Binder design against a HIT domain-containing protein

The chemical problem at this site is a mixed surface: helices and loops place aromatic and aliphatic side chains among charged ones and exposed backbone groups. An 87-residue minibinder must cover the nonpolar parts while giving suitable partners to the polar groups it buries. Every structure and binding outcome here is computed, not measured.

Target sequence: MDHWKQNRIKTAQQQQNPMVMARMRTGFAVIGDTQFLPGYCVLLPDEEYPSLEALPYQKRSDYLLDMSLIGDAILHVCKPIRVNYSIYGNTDAFLHAHIFPRYSWEPEERIPYPVWQYPKQNWTDENEQFQENKHGGLRAELTNHLHILMKDAY

Starting binder: SARLTQEEIVRRLDRVFDELERLISQADANSPQIRRFRDAIEEIARRVREAIAEGSSSAEFLIFLAERILKVAKEYVAEERRRRRRS

Predicted complex (target, then binder):
């Protein structure tokens, strides 16, 4: 049972969330639970907020910069065609941002469409879940580059 | 975490290319999707060689990425073969 999945922000605050790559200005960069698109990351806010609009304007601006810095790290390390950014809240009803790399080798019928149109099998395949022995190097490269970017941006 | 040796990395990369060639022989040679798989794996091979030459730890992640691409290629070829048999 993975306790950090029950409250990802609280465990990140307590330094008990193993998926955290870095504390950023407005939250925590975390490696995504599934890696069928390798390099998928999430930006958790530093506290639980119901939505993007709940952030005061300055913090909202800083949050969007932090989100895009994660995208820059993905571009550098993973070299995708582009990055997709999305903020929802329908299922997990709190602010968090998804940062997905999109690749030239994705199936042709998937490339022009949003990631959520991938079949359930991609999301639940145990072989594509984050595993230290498979994805640890990727996490480390993203983490290292993200720290460089933060020094430049902040 | 355990790191792969240089010899293990090269061996796995060679295996990826061997399997890719076998898949291409089973596919429509003119498929743009096949070209994209090949180009992506070839670019990763270049990055692996650079990482090894520089002593960079990124070669291990890159091999895993190549293997991920090969898995997608296998699924593509299997689906294309099913589609051709039905037509």
């Amino acid at each position: 049972m993975d306790h950090w999945k029950q409250n990802r922000i609280k465990t990140a605050q307590q330094q008990q969330n193993p998926m955290v790559m870095a504390r950023m200005r407005t939250g925590f960069a975390v490696i995504g639970d599934t890696q069928f698109l390798p390099g998928y990351c999430v930006l958790l806010p530093d506290e639980e907020y119901p939505s993007l609009e709940a952030l005061p304007y300055q913090k909202r601006s800083d949050y969007l910069l932090d989100m895009s810095l994660i995208g820059d790290a993905i571009l550098h390390v993973c070299k995708p065609i582009r990055v997709n950014y999305s903020i929802y809240g329908n299922t997990d009803a709190f602010l968090h941002a998804h940062i997905f790399p999109r690749y030239s080798w994705e199936p042709e019928e998937r490339i022009p469409y949003p990631v959520w149109q991938y079949p359930k099998q991609n999301w639940t395949d145990e072989n594509e879940q984050f595993q230290e022995n498979k994805h640890g190097g990727l996490r480390a490269e993203l983490t290292n580059h993200l720290h460089i970017l933060m020094k430049d941006a902040y | 975490s355990a790191r792969l040796t240089q010899e293990e990395i090269v061996r796995r990369l060679d295996r990826v290319f061997d399997e890719l060639e076998r898949l291409i022989s089973q596919a429509d040679a003119n498929s743009p999707q096949i070209r994209r798989f090949r180009d992506a794996i070839e670019e990763i091979a270049r990055r692996v060689r650079e990482a090894i030459a520089e002593g960079s730890s990124s070669a291990e992640f890159l091999i895993f990425l190549a293997e991920r691409i090969l898995k997608v290629a296998k699924e593509y070829v299997a689906e294309e073969r099913r589609r051709r048999r039905r037509s």

Each variant is compared with the parent, meaning the best design so far, and all substitutions are in the binder.

Q: Is the F37Y and R68I variant expected to bind less well than the parent?

A: Yes, far weaker binding is predicted. In the parent, Phe37 on helix 2 rests on the target's Trp105. Arg68 on helix 3 touches the same tryptophan, hydrogen-bonds to the backbone of target Phe36 and forms a salt bridge with target Glu128. Isoleucine can make neither polar interaction, but the variant has no reliable modelled placement, and the blame cannot be divided. The parent stays.

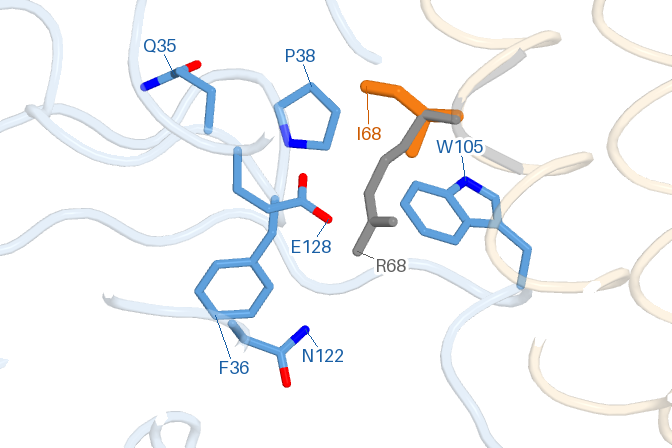
R68I near target Phe36, Trp105 and Glu128, with the old side chain gray, the new one orange and target residues blue. Throughout, dashed lines are the polar contacts of just the one model drawn; the text goes by what most predictions agree on, which may be fewer bonds.

Q: Does I69R reduce how well the binder is predicted to hold onto the target?

A: Yes, the predicted hold is greatly reduced, and the parent stays. Ile69, on helix 3, lies against the target's Trp105. The variant cannot be positioned with confidence; plausibly, a long charged side chain is costly to bury in this nonpolar spot.

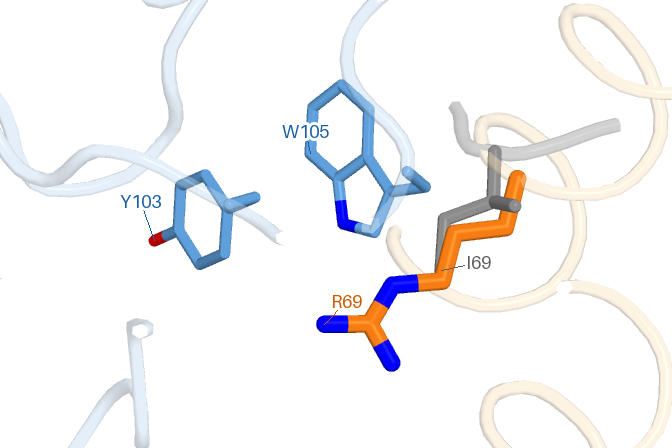
I69R with target Tyr103 and Trp105.

Q: Would Q33H help or hurt the interaction?

A: It is predicted to hurt, so it is dropped. Gln33, on helix 2, hydrogen-bonds to the backbone of target Glu106 and Glu108 and touches Pro107. Histidine keeps only Glu108 as a partner, although binder Leu65 gains contact with target Trp105. A flexible amide probably fits this loop better than a rigid ring.

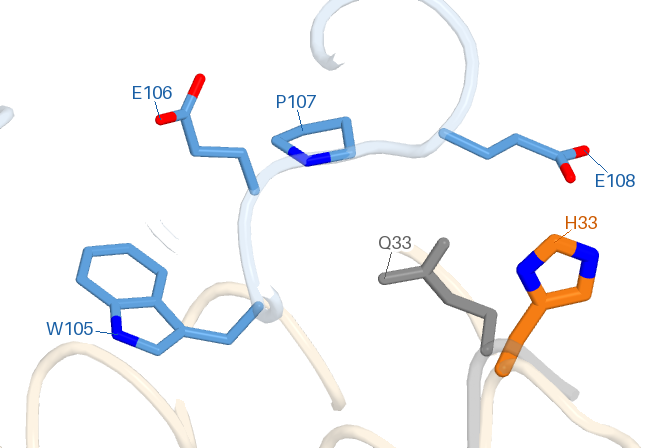
Q33H beside target Glu106, Pro107 and Glu108.

Q: Does F64Y leave modelled binding better or worse than in the parent?

A: Neither; predicted binding looks about equal. Phe64, on helix 3, leans on the target's Lys134. Tyrosine preserves that contact and adds hydrogen bonds to target Glu128 and His135. These may only repay the cost of taking the polar groups out of water. Phe64 is retained.

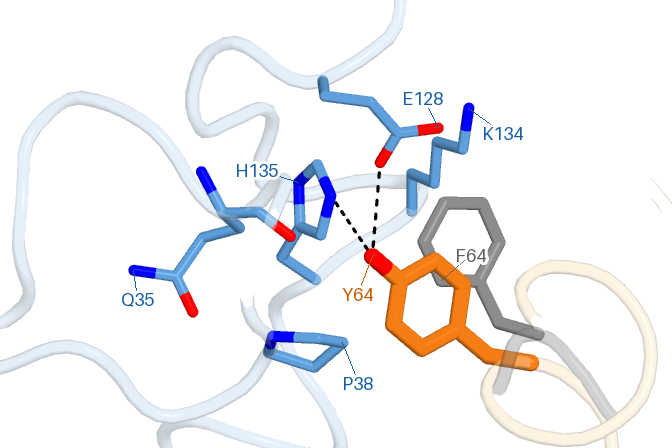
F64Y among target Glu128, Lys134 and His135.

Q: Do R36L and A40V together hurt computed binding?

A: Yes, they hurt predicted binding badly, and neither is kept. Both lie on helix 2. Leu36 still touches the target's Ser104 but lacks the arginine's salt bridge to Glu108. Ala40 sits against target Trp105, whereas the larger valine only grazes it, and binder Gln33 loses its hydrogen bonds to the target backbone. The helix may be nudged off the loop, though neither substitution is tested alone.

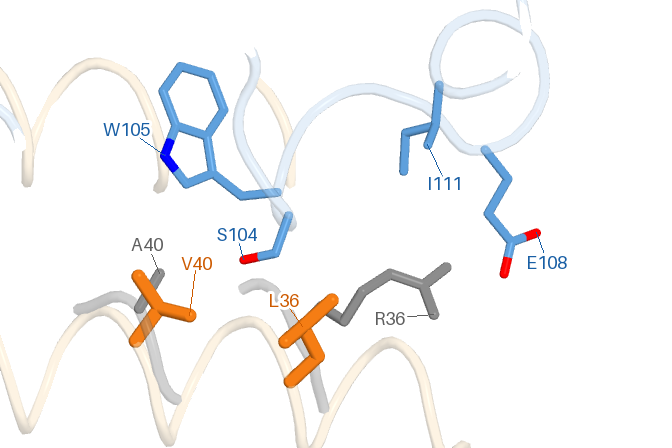
R36L and A40V near target Ser104, Trp105 and Glu108.

Q: Is the F61V variant predicted to bind less well than the parent?

A: No, comparable binding is predicted, and the parent stays. Phe61, on helix 3, covers target Gly137 and Leu138; valine touches Leu138 and Glu141 instead. Binder Arg47 loses its backbone hydrogen bond to target Val77 and comes near the like-charged Lys79, while binder Gln33 and Leu65 gain contacts. The gains and losses seem to cancel.

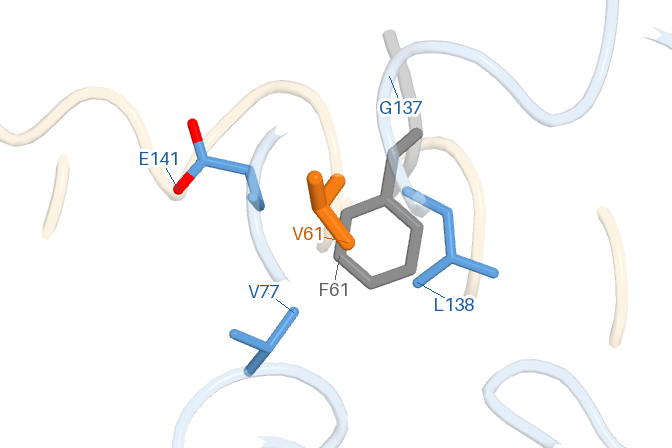
F61V with target Gly137, Leu138 and Glu141.

Q: Does F64K loosen the binder's modelled hold?

A: Yes, the computed hold is much looser, and the variant is set aside. Lysine trades the ring's contact with target Lys134 for a hydrogen bond to the backbone of Asn133. Binder Arg68 and Val72 also lose touch with target Trp105 and Pro107, respectively. Placing a positive charge beside Lys134 is a likely cause.

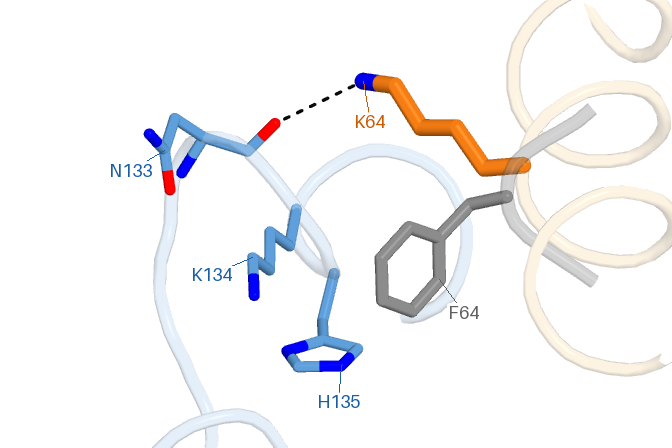
F64K beside target Asn133 and Lys134.

Q: Would F37V help or hurt?

A: It is predicted to help, and this variant becomes the parent. Phe37 presses on the target's Trp105, which valine merely brushes. Binder Gln33 gains a hydrogen bond to the Trp105 backbone while giving up some packing on target Glu108. Perhaps the smaller side chain lets helix 2 settle more comfortably against the loop.

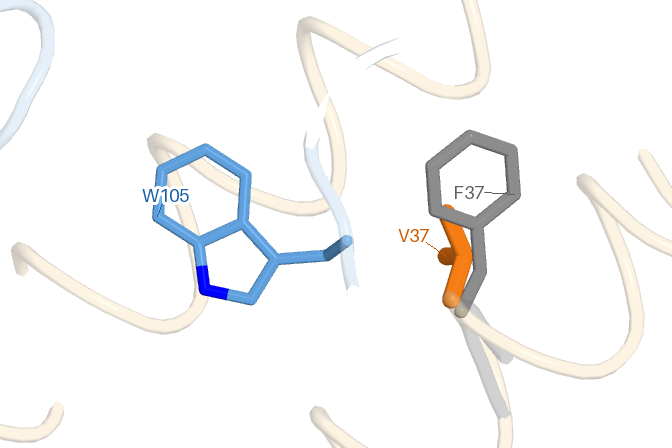
F37V next to target Trp105.

Q: Do R36K and F61L leave predicted binding better or worse?

A: Far worse, by prediction, so the parent stays. Lys36 forms a salt bridge with target Glu108 but loses the arginine's backbone hydrogen bond to Ser104. Leu61 keeps target Leu138 and reaches Glu141 but leaves Val77 and Gly137, and binder Arg47 loses its bond to Val77. Since valine is tolerated at position 61 in the earlier parent, these contacts do not readily explain so large a drop.

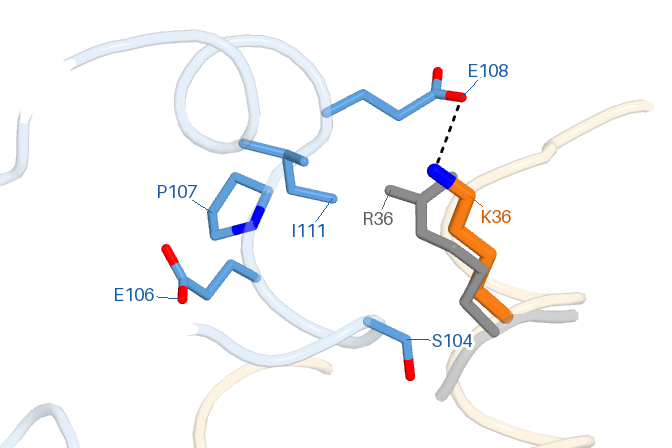
R36K near target Ser104 and Glu108.

Q: Does combining R3K with R68K hurt modelled binding?

A: No, predicted binding is essentially unchanged, and the parent stays. Position 3 lies in a loop with no lasting target contact. Lys68 reproduces the arginine's backbone hydrogen bond to target Phe36, its salt bridge with Glu128 and its packing, although binder Val72 slips off target Pro107. Either long, positive side chain appears to serve.

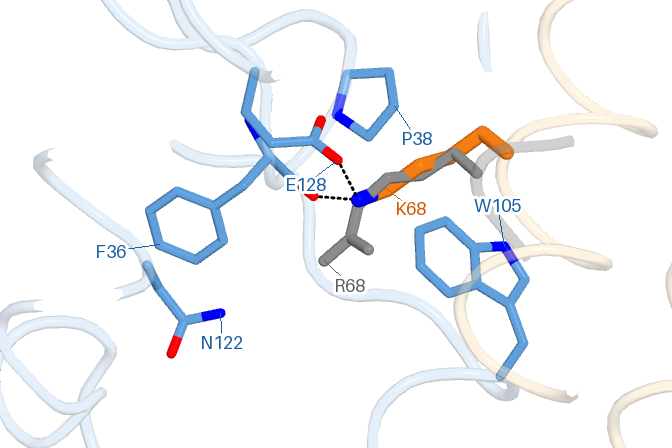
R68K among target Phe36, Pro38, Trp105 and Glu128.

Q: Is the F61W variant expected to bind less well than the parent?

A: No, better binding is expected, and it becomes the parent. Tryptophan keeps the phenylalanine's contacts with target Val77, Gly137 and Leu138, and also touches and hydrogen-bonds to Glu141. Binder Gln33 gains contact with target Pro107. The indole likely suits this patch because it offers both a broad nonpolar face and an NH donor.

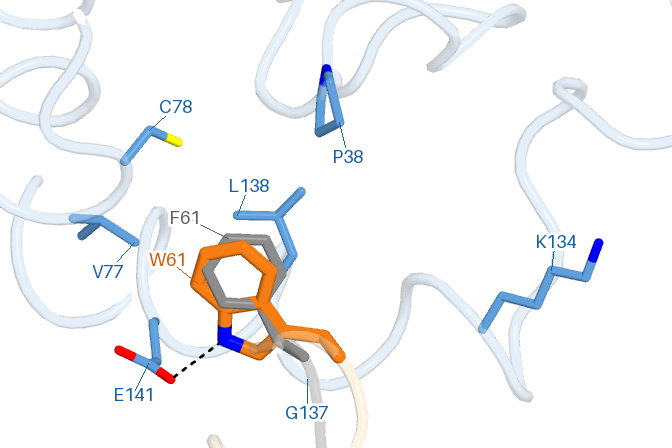
F61W with target Val77, Gly137, Leu138 and Glu141.

Q: Do I63V and L65F weaken the computed hold on the target?

A: No, the predicted hold becomes firmer, and both are carried forward. On helix 3, position 63 makes no persistent target contact before or after. Leu65 touches target Pro38 and Trp105; phenylalanine keeps both and reaches Tyr103, while binder Arg68 gains contact with Pro38. Fuller packing in this ring-rich patch is a plausible reason, but a contribution from I63V cannot be excluded.

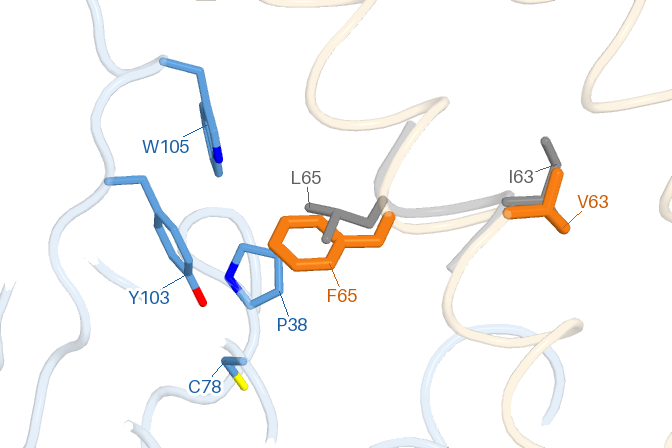
L65F and I63V, with target Pro38, Tyr103 and Trp105.

Q: Would R3N with W61R help or hurt?

A: The pair is predicted to hurt severely and is dropped. Position 3 stays clear of the target. Arg61 forms a salt bridge with target Glu141 and bonds to the Val77 backbone, but no longer covers Gly137. Binder Phe64 and Phe65 gain packing, while binder Gln33 and Ser58 lose hydrogen bonds to target Glu106 and Glu141, respectively. Burying a charge beside target Val77 and Leu138 may cost more than the salt bridge returns.

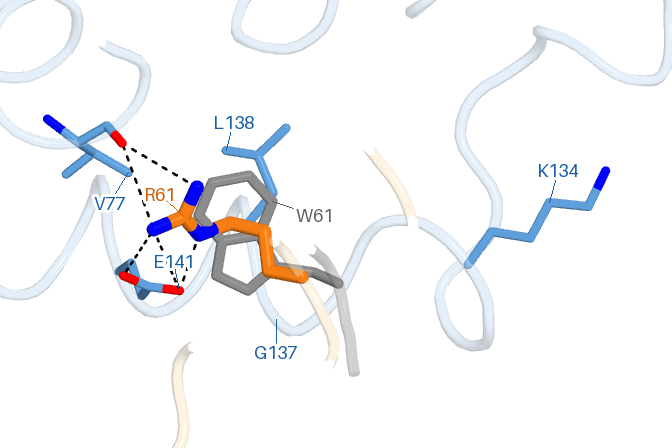
W61R near target Val77, Leu138 and Glu141.

Q: Do R3K and R36A leave predicted binding better or worse?

A: Neither; computed binding looks about equal, and the parent stays. Position 3 again makes no lasting contact. Arg36 hydrogen-bonds to the backbone of target Ser104 and Glu106, whereas alanine only skims Ser104 and Trp105. Those bonds appear dispensable here, which cautions against blaming the earlier drops simply on losing this arginine.

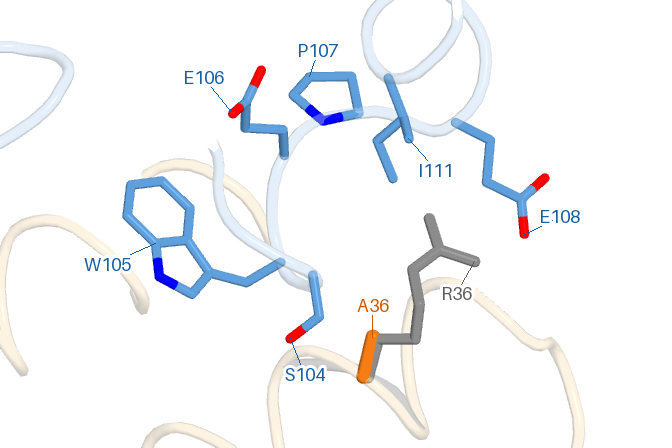
R36A beside target Ser104, Trp105 and Glu106.

Q: Do R36W and F64T hurt modelled binding?

A: Yes, a large loss is predicted, and neither is kept. Trp36 touches target Ser104 without the arginine's hydrogen bonds. Thr64 still meets target Lys134, but with a much smaller side chain, and binder Arg47 loses contact with target Lys79. Crowding at position 36, the missing ring at 64, or both could be responsible.

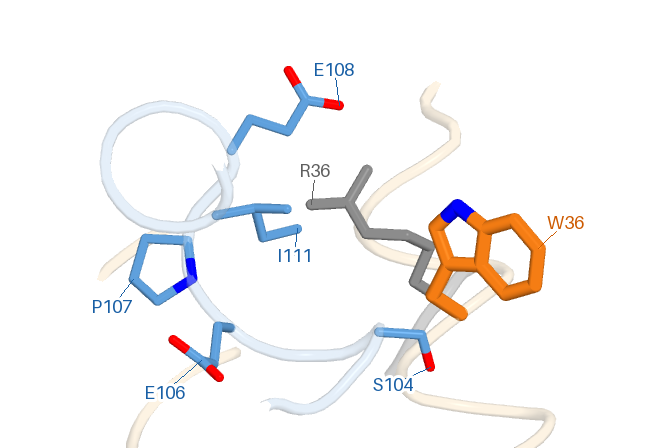
R36W near target Ser104, Glu106 and Glu108.

Q: Is the variant with R68I alone expected to bind less well than the parent?

A: Yes, weaker binding is predicted, and Arg68 stays. Isoleucine touches target Trp105 but gives up the backbone hydrogen bond to Phe36, the contact with Pro38 and the salt bridge with Glu128. Binder Gln33 also loses its bond to target Glu106. Given that lysine is tolerated, reach and positive charge seem to matter here.

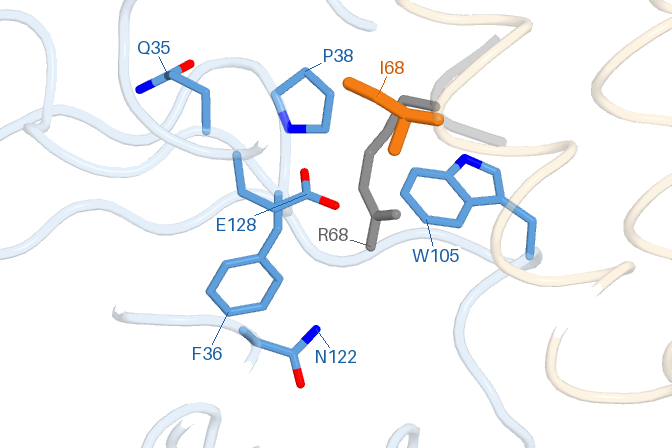
R68I among target Phe36, Pro38, Trp105 and Glu128.

Q: Does I69V reduce the binder's computed hold?

A: No, the predicted hold is about the same, and Ile69 is retained. Both side chains rest on the target's Trp105. Set beside I69R, this suggests that nonpolar character matters more than one extra carbon.

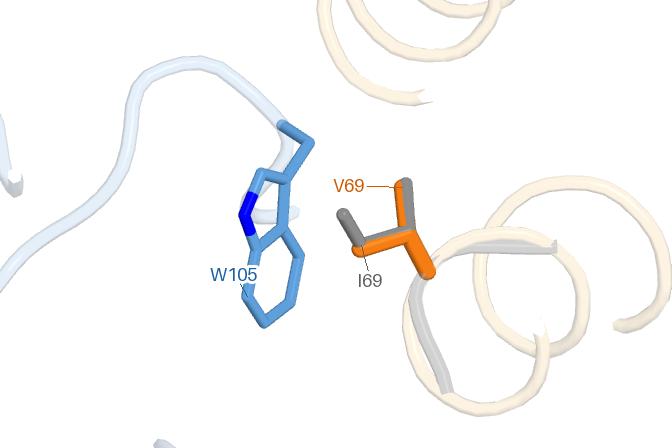
I69V against target Trp105.

The best design overall carries F37V, F61W, I63V and L65F. Its modelled interface is confident, and it is predicted to bind far better than the starting binder.

Final binder: SARLTQEEIVRRLDRVFDELERLISQADANSPQIRRVRDAIEEIARRVREAIAEGSSSAEWLVFFAERILKVAKEYVAEERRRRRRS

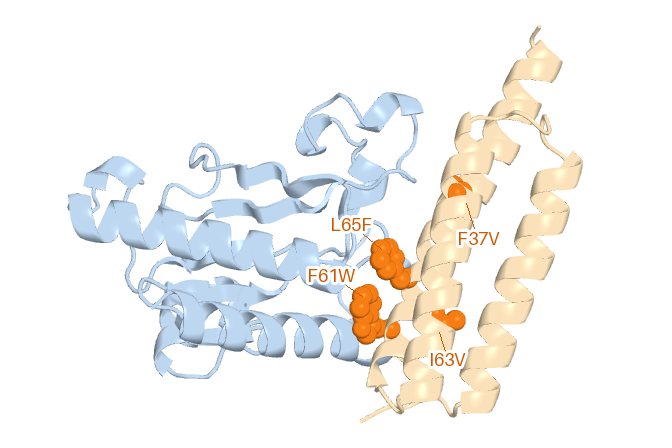
The final complex, with the target pale blue, the binder pale orange and side chains that differ from the start as orange spheres.

The predictions favor a nonpolar surround for the target's Trp105, supplied by binder Ala40, Phe65, Ile69 and Val72, with valine preferred to phenylalanine at 37. At binder position 61 they favor tryptophan, covering target Val77, Gly137 and Leu138 and bonding to Glu141. At 64, phenylalanine or tyrosine suits the target's Lys134.

Around this core, the predictions favor glutamine at binder position 33 for the backbone of the target's Trp105 loop, and arginine or lysine at 68 for target Phe36 and Glu128. Binder Arg47, Ser58 and Lys71 add polar contacts but are untested, while Arg36 can give way to alanine. The changes to avoid are positive charge at 64 or 69, and probably at 61, histidine at 33, and a short nonpolar side chain at 68.